# Designing a nanobody against a TipAS antibiotic-recognition domain protein

The target is a TipAS antibiotic-recognition domain-containing protein from Lachnospiraceae.

Target sequence: MKNGKKHYIKTVSSEEMQKGYAKVVEWYGGKEQFLSVANNPISKEAAESYNQQFDNLLYKLAAKKVCSPDSSEVRELVSEYGFLMKQLSQIKKEHGLMVAQAQYYRNEKIKPMIDEKYGNGTAEFFAQAFEAFYKDK

Starting nanobody, numbered sequentially along the chain: EVQLVESGGGLVQAGGSLRLFCAASGFSEDYLLSAWLRQAPGKRREWVALIFEDGSTLYADSVKDRFTISRDNAKNTVSLQMNSLKPEDTAIYFCARLTRRGIALWGQGTQVTVSS

Predicted complex (target, then binder):
């Protein structure tokens, strides 16, 4: 069969689709949860307001950089960030996205940008704080 | 802030091809993926194609092997190449982005009409 098109895009495309589907499951808990978020877009103005609220929490978290990433003060700020994510974005569970966010802060292109914005060493601290809170949850 | 503008829609004969474009402006480093969705008259909105930040893709079964999503990071654009179009592909097509904070942003949509 020249294309094999009944079930899959031939070859590498099938592998790429499996990776993409796995990310949807990991981040949103499934296709239906993903569609629920994707089908409820917000306005540009609301998005700007939500991002400011998240950034304010990250500035507060950065100010706790001298504390253990697993200290009670740090855990409270991470919990607040996760709660805000659920409330403003209407996702049921923030676990997958918060763990993915920790990995994002360790990306070589992103880490210097975060450190420039919030202070030296802050991207790694955010990653550790998010991981510590969500590790056993 | 990110603005999404779709273009490239129009009227095309069945069996034909069309390429949609989605231009995004503004700060984009917080996005997990870009997507195309569509809504046919009287139907629920359905996703069509996704492209993730690492270049991996997902397609709905109904468009697999006919549609190709691609991204040009230098121009901050996402496109949808649509081949072998069918009347059933008639819909308003929306470009969307999902942020790492779980927030969805959409464009206003572009009409695609496929005549028999």
């Amino acid at each position: 069969m020249k294309n094999g098109k009944k079930h899959y895009i031939k070859t590498v495309s099938s592998e790429e689709m499996q990776k993409g589907y796995a990310k949807v499951v990991e981040w949103y808990g499934g296709k239906e949860q993903f569609l629920s978020v994707a089908n409820n877009p917000i306005s540009k103005e609301a998005a700007e307001s939500y991002n400011q609220q998240f950034d304010n929490l990250l500035y507060k978290l950065a100010a706790k950089k001298v504390c253990s990433p697993d200290s009670s003060e740090v855990r409270e700020l991470v919990s607040e960030y996760g709660f805000l994510m659920k409330q403003l974005s209407q996702i049921k569970k923030e676990h997958g996205l918060m763990v993915a966010q920790a990995q994002y802060y360790r990306n070589e292109k992103i880490k210097p940008m975060i450190d420039e914005k919030y202070g030296n060493g802050t991207a790694e601290f955010f990653a550790q704080a998010f991981e510590a809170f969500y590790k056993d949850k | 802030e990110v603005q999404l503008v779709e273009s490239g829609g129009g009227l095309v004969q069945a069996g034909g091809s069309l390429r949609l474009f989605c231009a995004a402006s503004g700060f984009s480093e917080d996005y997990l993926l870009s997507a195309w969705l569509r809504q046919a008259p009287g139907k629920r909105r359905e996703w069509v194609a996704l492209i993730f930040e690492d270049g991996s893709t997902l397609y709905a079964d109904s468009v697999k092997d006919r549609f190709t999503i691609s991204r040009d990071n230098a121009k901050n654009t996402v496109s949808l190449q649509m081949n072998s179009l069918k009347p059933e592909d008639t819909a308003i097509y929306f470009c969307a982005r999902l942020t790492r904070r779980g927030i969805a942003l959409w464009g206003q949509g572009t009409q695609v009409t496929v005549s028999s």

Every structure and outcome here is a computed prediction, and none has been confirmed by experiment.

## Step 1: Binder Phe52 and Arg101

If I introduce tyrosine in place of both Phe52 and Arg101, does predicted binding go down?

Result: Yes, it drops sharply. In the starting design, Phe52 in CDR2 rests against the target's Gly20, Val24 and Trp27. Arg101 in CDR3 lies against target Phe54, forms a salt bridge with Asp55 and hydrogen-bonds to Tyr81. The variant has no reliable pose, and either the added hydroxyl at 52 or the lost charge at 101 could be responsible.

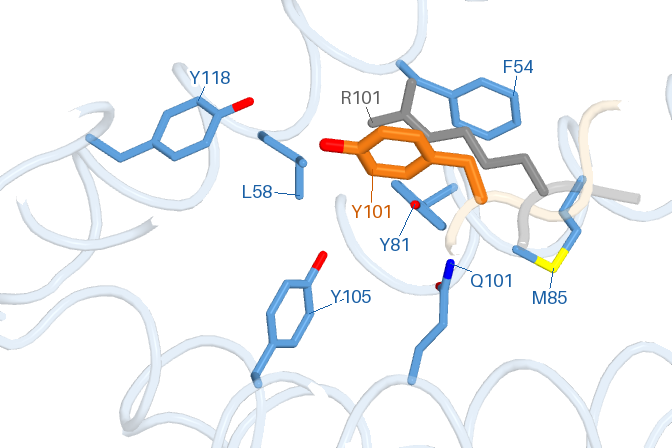
Tyrosine in place of Arg101 near target Phe54, Tyr81 and Met85, with the old side chain gray, the new one orange and target residues blue. Only one of the repeated predictions is pictured each time, with dashes for its possible hydrogen bonds; the discussion ignores those that don't recur across predictions.

## Step 2: Binder Arg100

What is the verdict on glutamine in place of Arg100?

Result: Detrimental to predicted binding. This CDR3 arginine lies against the target's Tyr104, and long, positive side chains often suit aromatic rings. Glutamine is shorter and neutral, which may explain the loss, though its placement is uncertain.

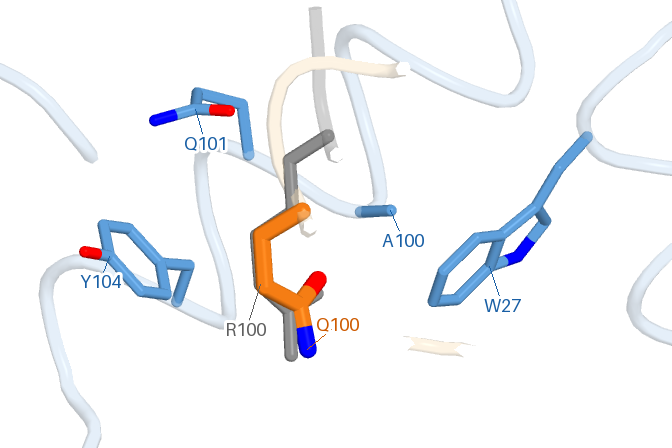
Glutamine in place of Arg100, with target Trp27, Gln101 and Tyr104.

## Step 3: Binder Tyr59

Is phenylalanine in place of Tyr59 a gain-of-affinity mutation?

Result: No, predicted affinity is about the same. The CDR2 ring trades contact with target Ile9 for Val12, another hydrophobic partner. The hydroxyl seems dispensable here, but with no gain, the working design keeps tyrosine.

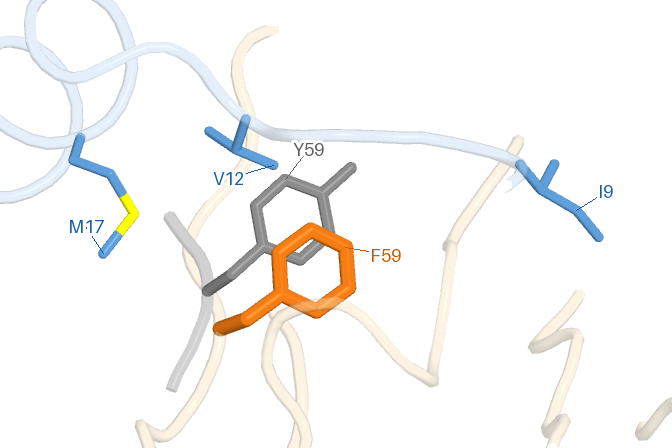
Phenylalanine in place of Tyr59, with target Ile9, Val12 and Met17.

## Step 4: Binder Phe52 and Gly102

If I put glutamate in place of Phe52 and threonine in place of Gly102, does modelled binding fall?

Result: Yes, steeply. Glutamate brings charge to the position facing the target's hydrophobic Val24 and Trp27. Threonine adds bulk where CDR3's glycine only grazes target Tyr28, Val37, Ser89 and Leu97. Either could disrupt the fit, and no dependable pose emerges.

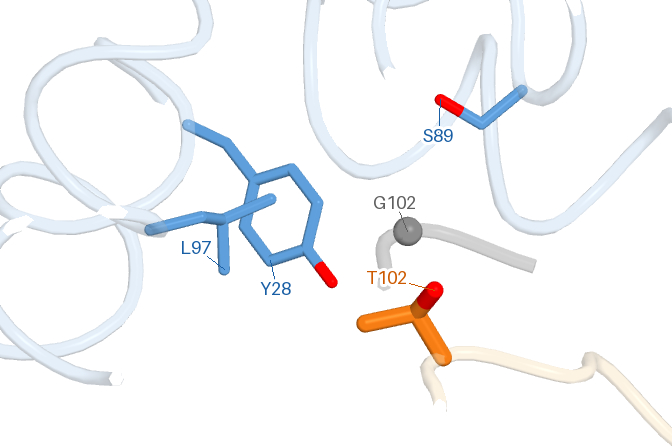
Threonine in place of Gly102, overlaid on the earlier pose beside target Tyr28, Ser89 and Leu97.

## Step 5: Binder Arg101 and Leu105

What is the verdict on methionine in place of Arg101 with valine in place of Leu105?

Result: Unfavorable for predicted binding. Methionine is long but cannot form arginine's salt bridge with target Asp55. Leu105, also in CDR3, only brushes target Ala47, so position 101 is the likelier cause, although the pose is unresolved and the effects cannot be separated.

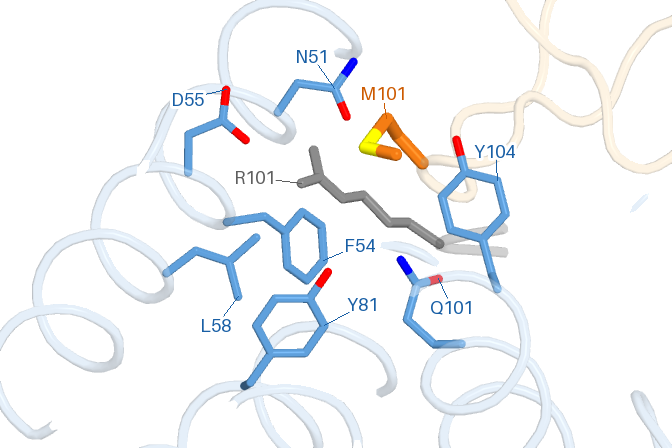
Methionine in place of Arg101, overlaid on the earlier pose near target Phe54, Asp55 and Tyr81.

## Step 6: Binder Arg101

Does valine in place of Arg101, on its own, raise affinity?

Result: No, it reduces predicted affinity and leaves the pose uncertain. This time the loss belongs to position 101 alone. Short, nonpolar valine can supply neither the salt bridge to target Asp55 nor the hydrogen bond to Tyr81, suggesting that reach and charge matter here.

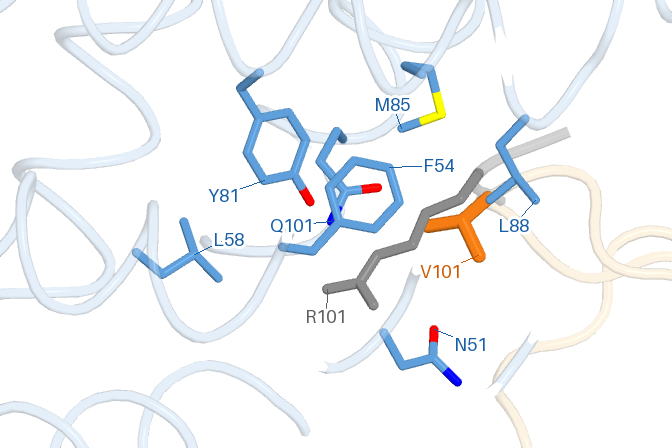
Valine in place of Arg101, with target Phe54, Tyr81 and Met85.

## Step 7: Binder Ser56 and Leu58

With glycine in place of Ser56 and proline in place of Leu58, does predicted binding go down?

Result: No, it holds roughly steady. In CDR2, serine's faint contact with target Glu16 and Gly20 disappears, while proline meets Met17 as leucine does. The pose shifts and binder Tyr59 leaves target Ile9, apparently at little net cost. Neither mutation is kept.

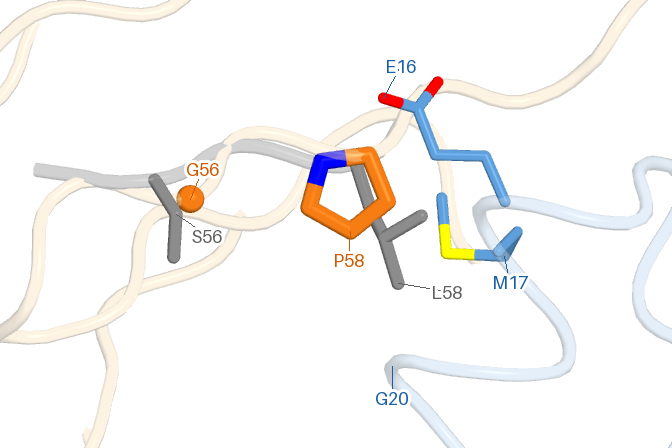
Glycine in place of Ser56 and proline in place of Leu58 near target Glu16, Met17 and Gly20, with the old binder overlaid on the new pose.

## Step 8: Binder Ser56 and Arg101

What is the verdict on phenylalanine in place of Ser56 with glycine in place of Arg101?

Result: Detrimental in the prediction, with no trustworthy pose. Glycine removes the whole side chain that engages target Phe54, Asp55 and Tyr81. The decline fits the other Arg101 replacements, leaving the effect of the ring at 56 unknown.

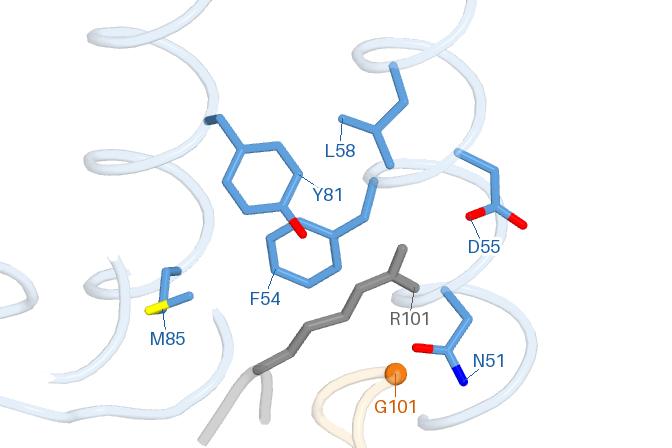
Glycine in place of Arg101, overlaid on the earlier pose near target Phe54, Asp55 and Tyr81.

## Step 9: Binder Leu33 and Asp54

Do glutamate in place of Leu33 and arginine in place of Asp54 improve affinity?

Result: No, predicted affinity falls heavily. Leu33 in CDR1 makes a hydrophobic contact with target Phe34, a poor setting for glutamate. Asp54 in CDR2 sits at the edge of target Lys19 and Lys23, which could repel arginine. Both explanations are tentative, since the variant cannot be placed reliably.

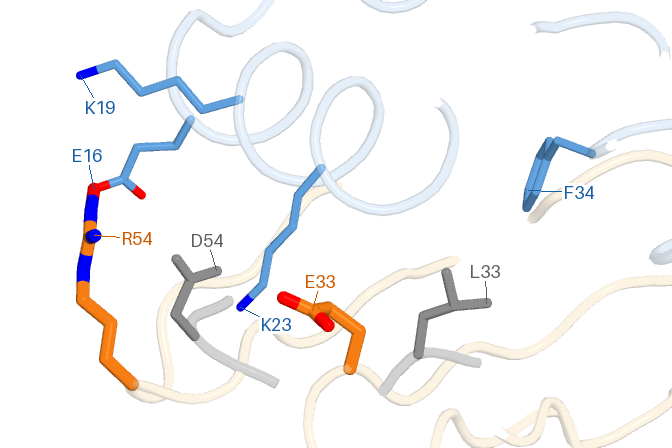
Glutamate in place of Leu33 and arginine in place of Asp54, with target Lys19, Lys23 and Phe34.

## Step 10: Binder Ala104

If I introduce arginine in place of Ala104, does predicted binding drop?

Result: No, it rises greatly, and the mutation enters the working design. Alanine in CDR3 simply touches target Pro41. Arginine lies against target Val37 and hydrogen-bonds to the backbone of Val37, Asn40 and Leu88, while its own backbone pairs with Ile42. Its several hydrogen-bond donors plausibly tie these separate stretches of the target to the loop.

The pose shifts too. Binder Glu1 gains a salt bridge to target Lys44, and binder Leu32 and Trp47 reach target Leu97 and Glu15, respectively. The losses include Arg101's hydrogen bond to target Tyr81.

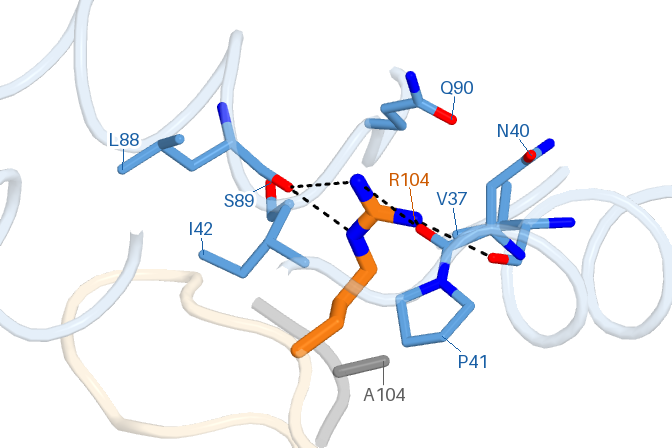
Arginine in place of Ala104, with target Val37, Asn40, Pro41, Ile42 and Leu88.

## Step 11: Binder Leu32 and Gly102

What is the verdict on tyrosine in place of Leu32 with leucine in place of Gly102?

Result: Strongly detrimental to modelled binding. In the working design, CDR1's Leu32 contacts target Trp27 and Leu97, and Gly102 makes a backbone-to-backbone hydrogen bond with target Ser89. Both mutations add bulk and may crowd this region, but no clear pose shows how.

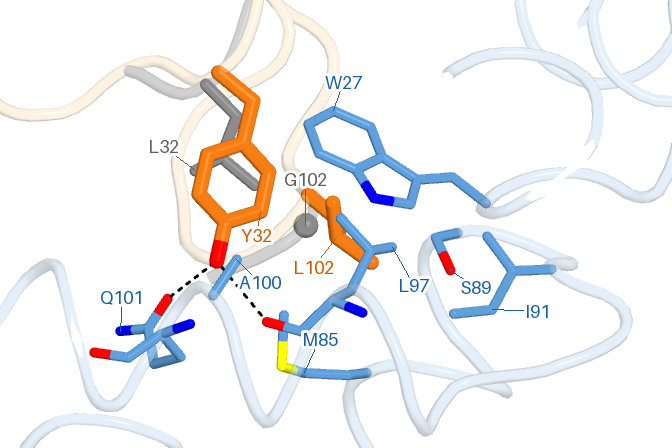
Tyrosine in place of Leu32 and leucine in place of Gly102, with target Trp27, Ser89 and Leu97.

## Step 12: Binder Arg100

Is tyrosine in place of Arg100 a gain-of-affinity mutation?

Result: No, it lowers predicted affinity. Tyrosine keeps arginine's contacts with target Gln101 and Tyr104, and binder Glu53 gains a salt bridge to target Lys23. However, binder Arg101 and Gly102 lose their hydrogen bonds to the backbone of target Asn51 and Ser89, respectively. The rigid ring may unsettle its CDR3 neighbors.

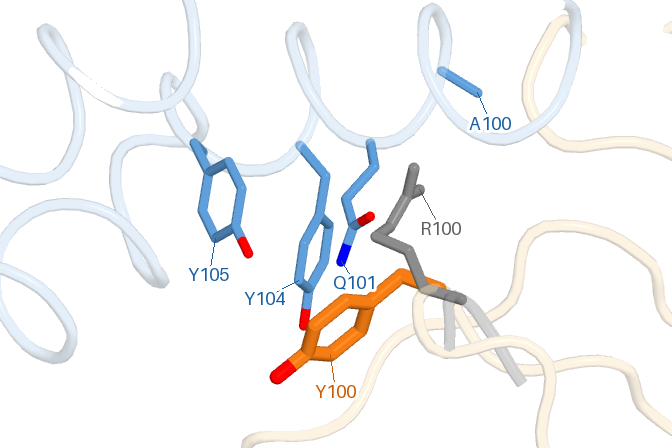
Tyrosine in place of Arg100, with target Ala100, Gln101 and Tyr104.

## Step 13: Binder Thr99 and Gly102

With serine in place of Thr99 and leucine in place of Gly102, does predicted binding go down?

Result: Yes, by a lot. Position 99 in CDR3 has no lasting target contact either way. Leucine presses against target Met85, Ser89 and Leu97, but the backbone bond to Ser89 goes, as does binder Glu1's salt bridge to target Lys44. Added packing seems a poor trade for glycine's close approach.

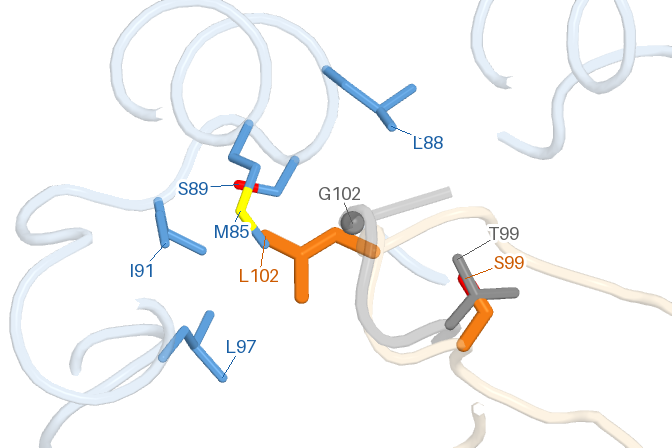
Serine in place of Thr99 and leucine in place of Gly102, with target Met85, Ser89 and Leu97.

## Step 14: Binder Ser56 and Thr57

What is the verdict on isoleucine in place of Ser56 with tyrosine in place of Thr57?

Result: Beneficial for predicted binding, and both join the working design. Isoleucine keeps serine's contact with target Lys19, offering more nonpolar surface. At 57, a backbone bond with target Gly20 gives way to tyrosine's packing against Val12 and Glu16 and a hydrogen bond to Glu16.

Binder Leu50, Leu58 and Tyr59 also gain contacts with target Val24, Met17 and Val12, respectively, though a few others lapse. Broader CDR2 packing probably explains the gain, which belongs to the pair.

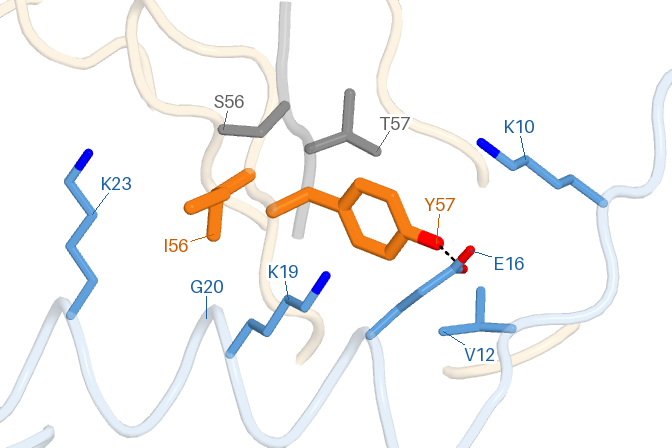
Isoleucine in place of Ser56 and tyrosine in place of Thr57, with target Val12, Glu16, Lys19 and Gly20.

## Step 15: Binder Tyr31 and Gly102

Do asparagine in place of Tyr31 and leucine in place of Gly102 raise affinity?

Result: No, predicted affinity plunges. Position 31 in CDR1 has no stable target contact before or after. Leucine touches target Met85 but again gives up the Ser89 backbone bond, while binder Leu50 and Phe52 lose target Val24. Leucine is the recurring suspect, though it is not tested alone.

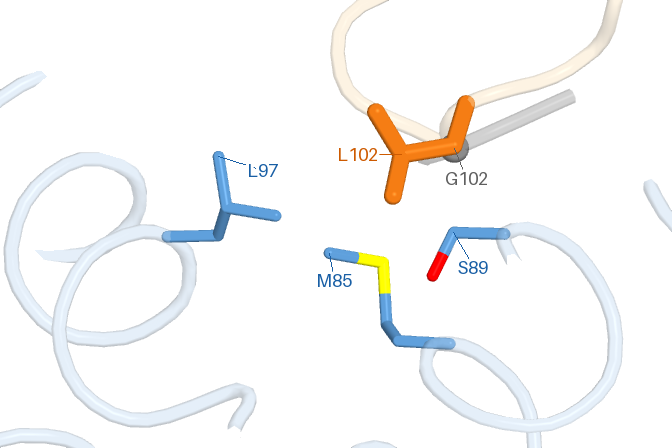
Leucine in place of Gly102, with target Met85, Ser89 and Leu97.

## Step 16: Binder Tyr57 and Arg100

If I put leucine in place of Tyr57 and tyrosine in place of Arg100, does modelled binding fall?

Result: Yes, markedly. Leucine touches target Lys10 but loses Val12 and Glu16, including the hydrogen bond. Tyrosine at 100 retains target Gln101 and Tyr104, while binder Leu50 and Phe52 leave target Val24. The drop exceeds that in step 12, hinting that Tyr57 matters, although the working design has changed since then.

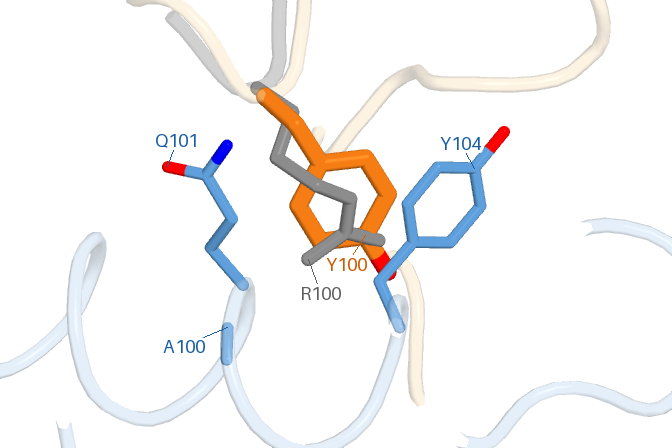
Tyrosine in place of Arg100, with target Ala100, Gln101 and Tyr104.

## Step 17: Binder Leu58 and Gly102

What is the verdict on valine in place of Leu58 with alanine in place of Gly102?

Result: Highly detrimental to predicted binding. The shorter valine keeps target Met17, Gly20 and Tyr21 but no longer reaches Val24 or Lys31. Alanine contacts target Met85 and Ser89 without the backbone bond, so even a methyl group may be too much. Either mutation could contribute.

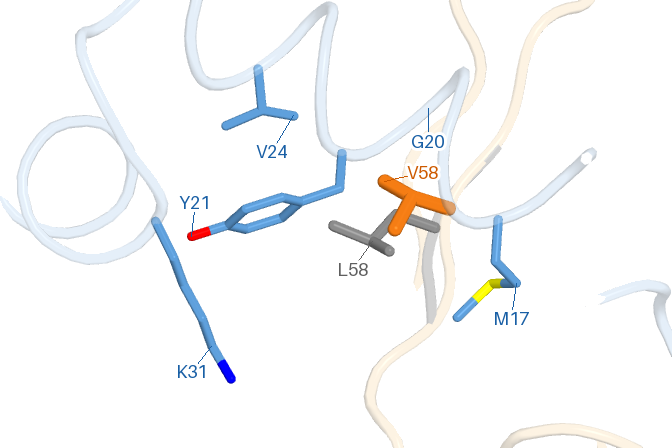
Valine in place of Leu58, with target Met17, Gly20, Tyr21, Val24 and Lys31.

## What this target wants

The best design is the one from step 14, carrying Ile56, Tyr57 and Arg104. Its predicted binding is far better than that of the starting nanobody, and its interface is modelled with confidence.

Final sequence: EVQLVESGGGLVQAGGSLRLFCAASGFSEDYLLSAWLRQAPGKRREWVALIFEDGIYLYADSVKDRFTISRDNAKNTVSLQMNSLKPEDTAIYFCARLTRRGIRLWGQGTQVTVSS

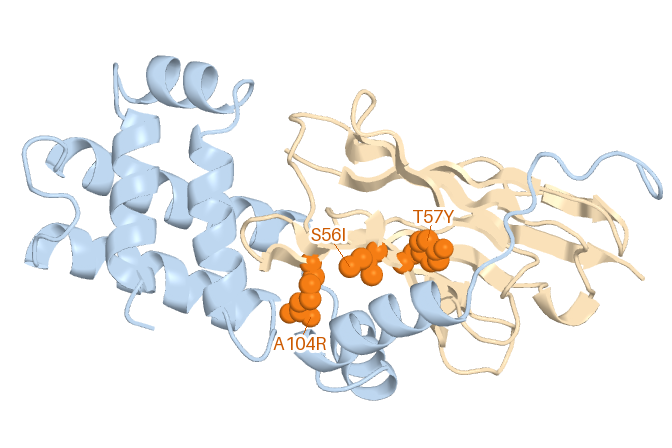
The final complex, with the target pale blue, the binder pale orange and side chains that differ from the start as orange spheres.

In the binder's CDR3, the predictions favor three arginines and a glycine. Arg104, the clearest single gain, bonds to the backbone of target Val37, Asn40 and Leu88. Arg101 pairs with target Asp55 and hydrogen-bonds to Asn51, while Arg100 lies against target Gln101 and Tyr104. Gly102 appears to let the backbone reach target Ser89.

In CDR1 and CDR2, they favor hydrophobic and aromatic side chains. Binder Leu32, Leu33, Leu50, Phe52 and Leu58 together cover target Met17, Tyr21, Val24, Trp27 and Phe34. The Ile56 and Tyr57 pair extends that surface to target Lys19, Val12 and Glu16, and binder Asp54 complements target Lys23.

The predictions argue against replacing Arg100 or Arg101 with neutral residues. With less certainty, because these mutations come in pairs, they also disfavor any side chain at binder position 102, negative charge at 33 or 52, and positive charge at 54.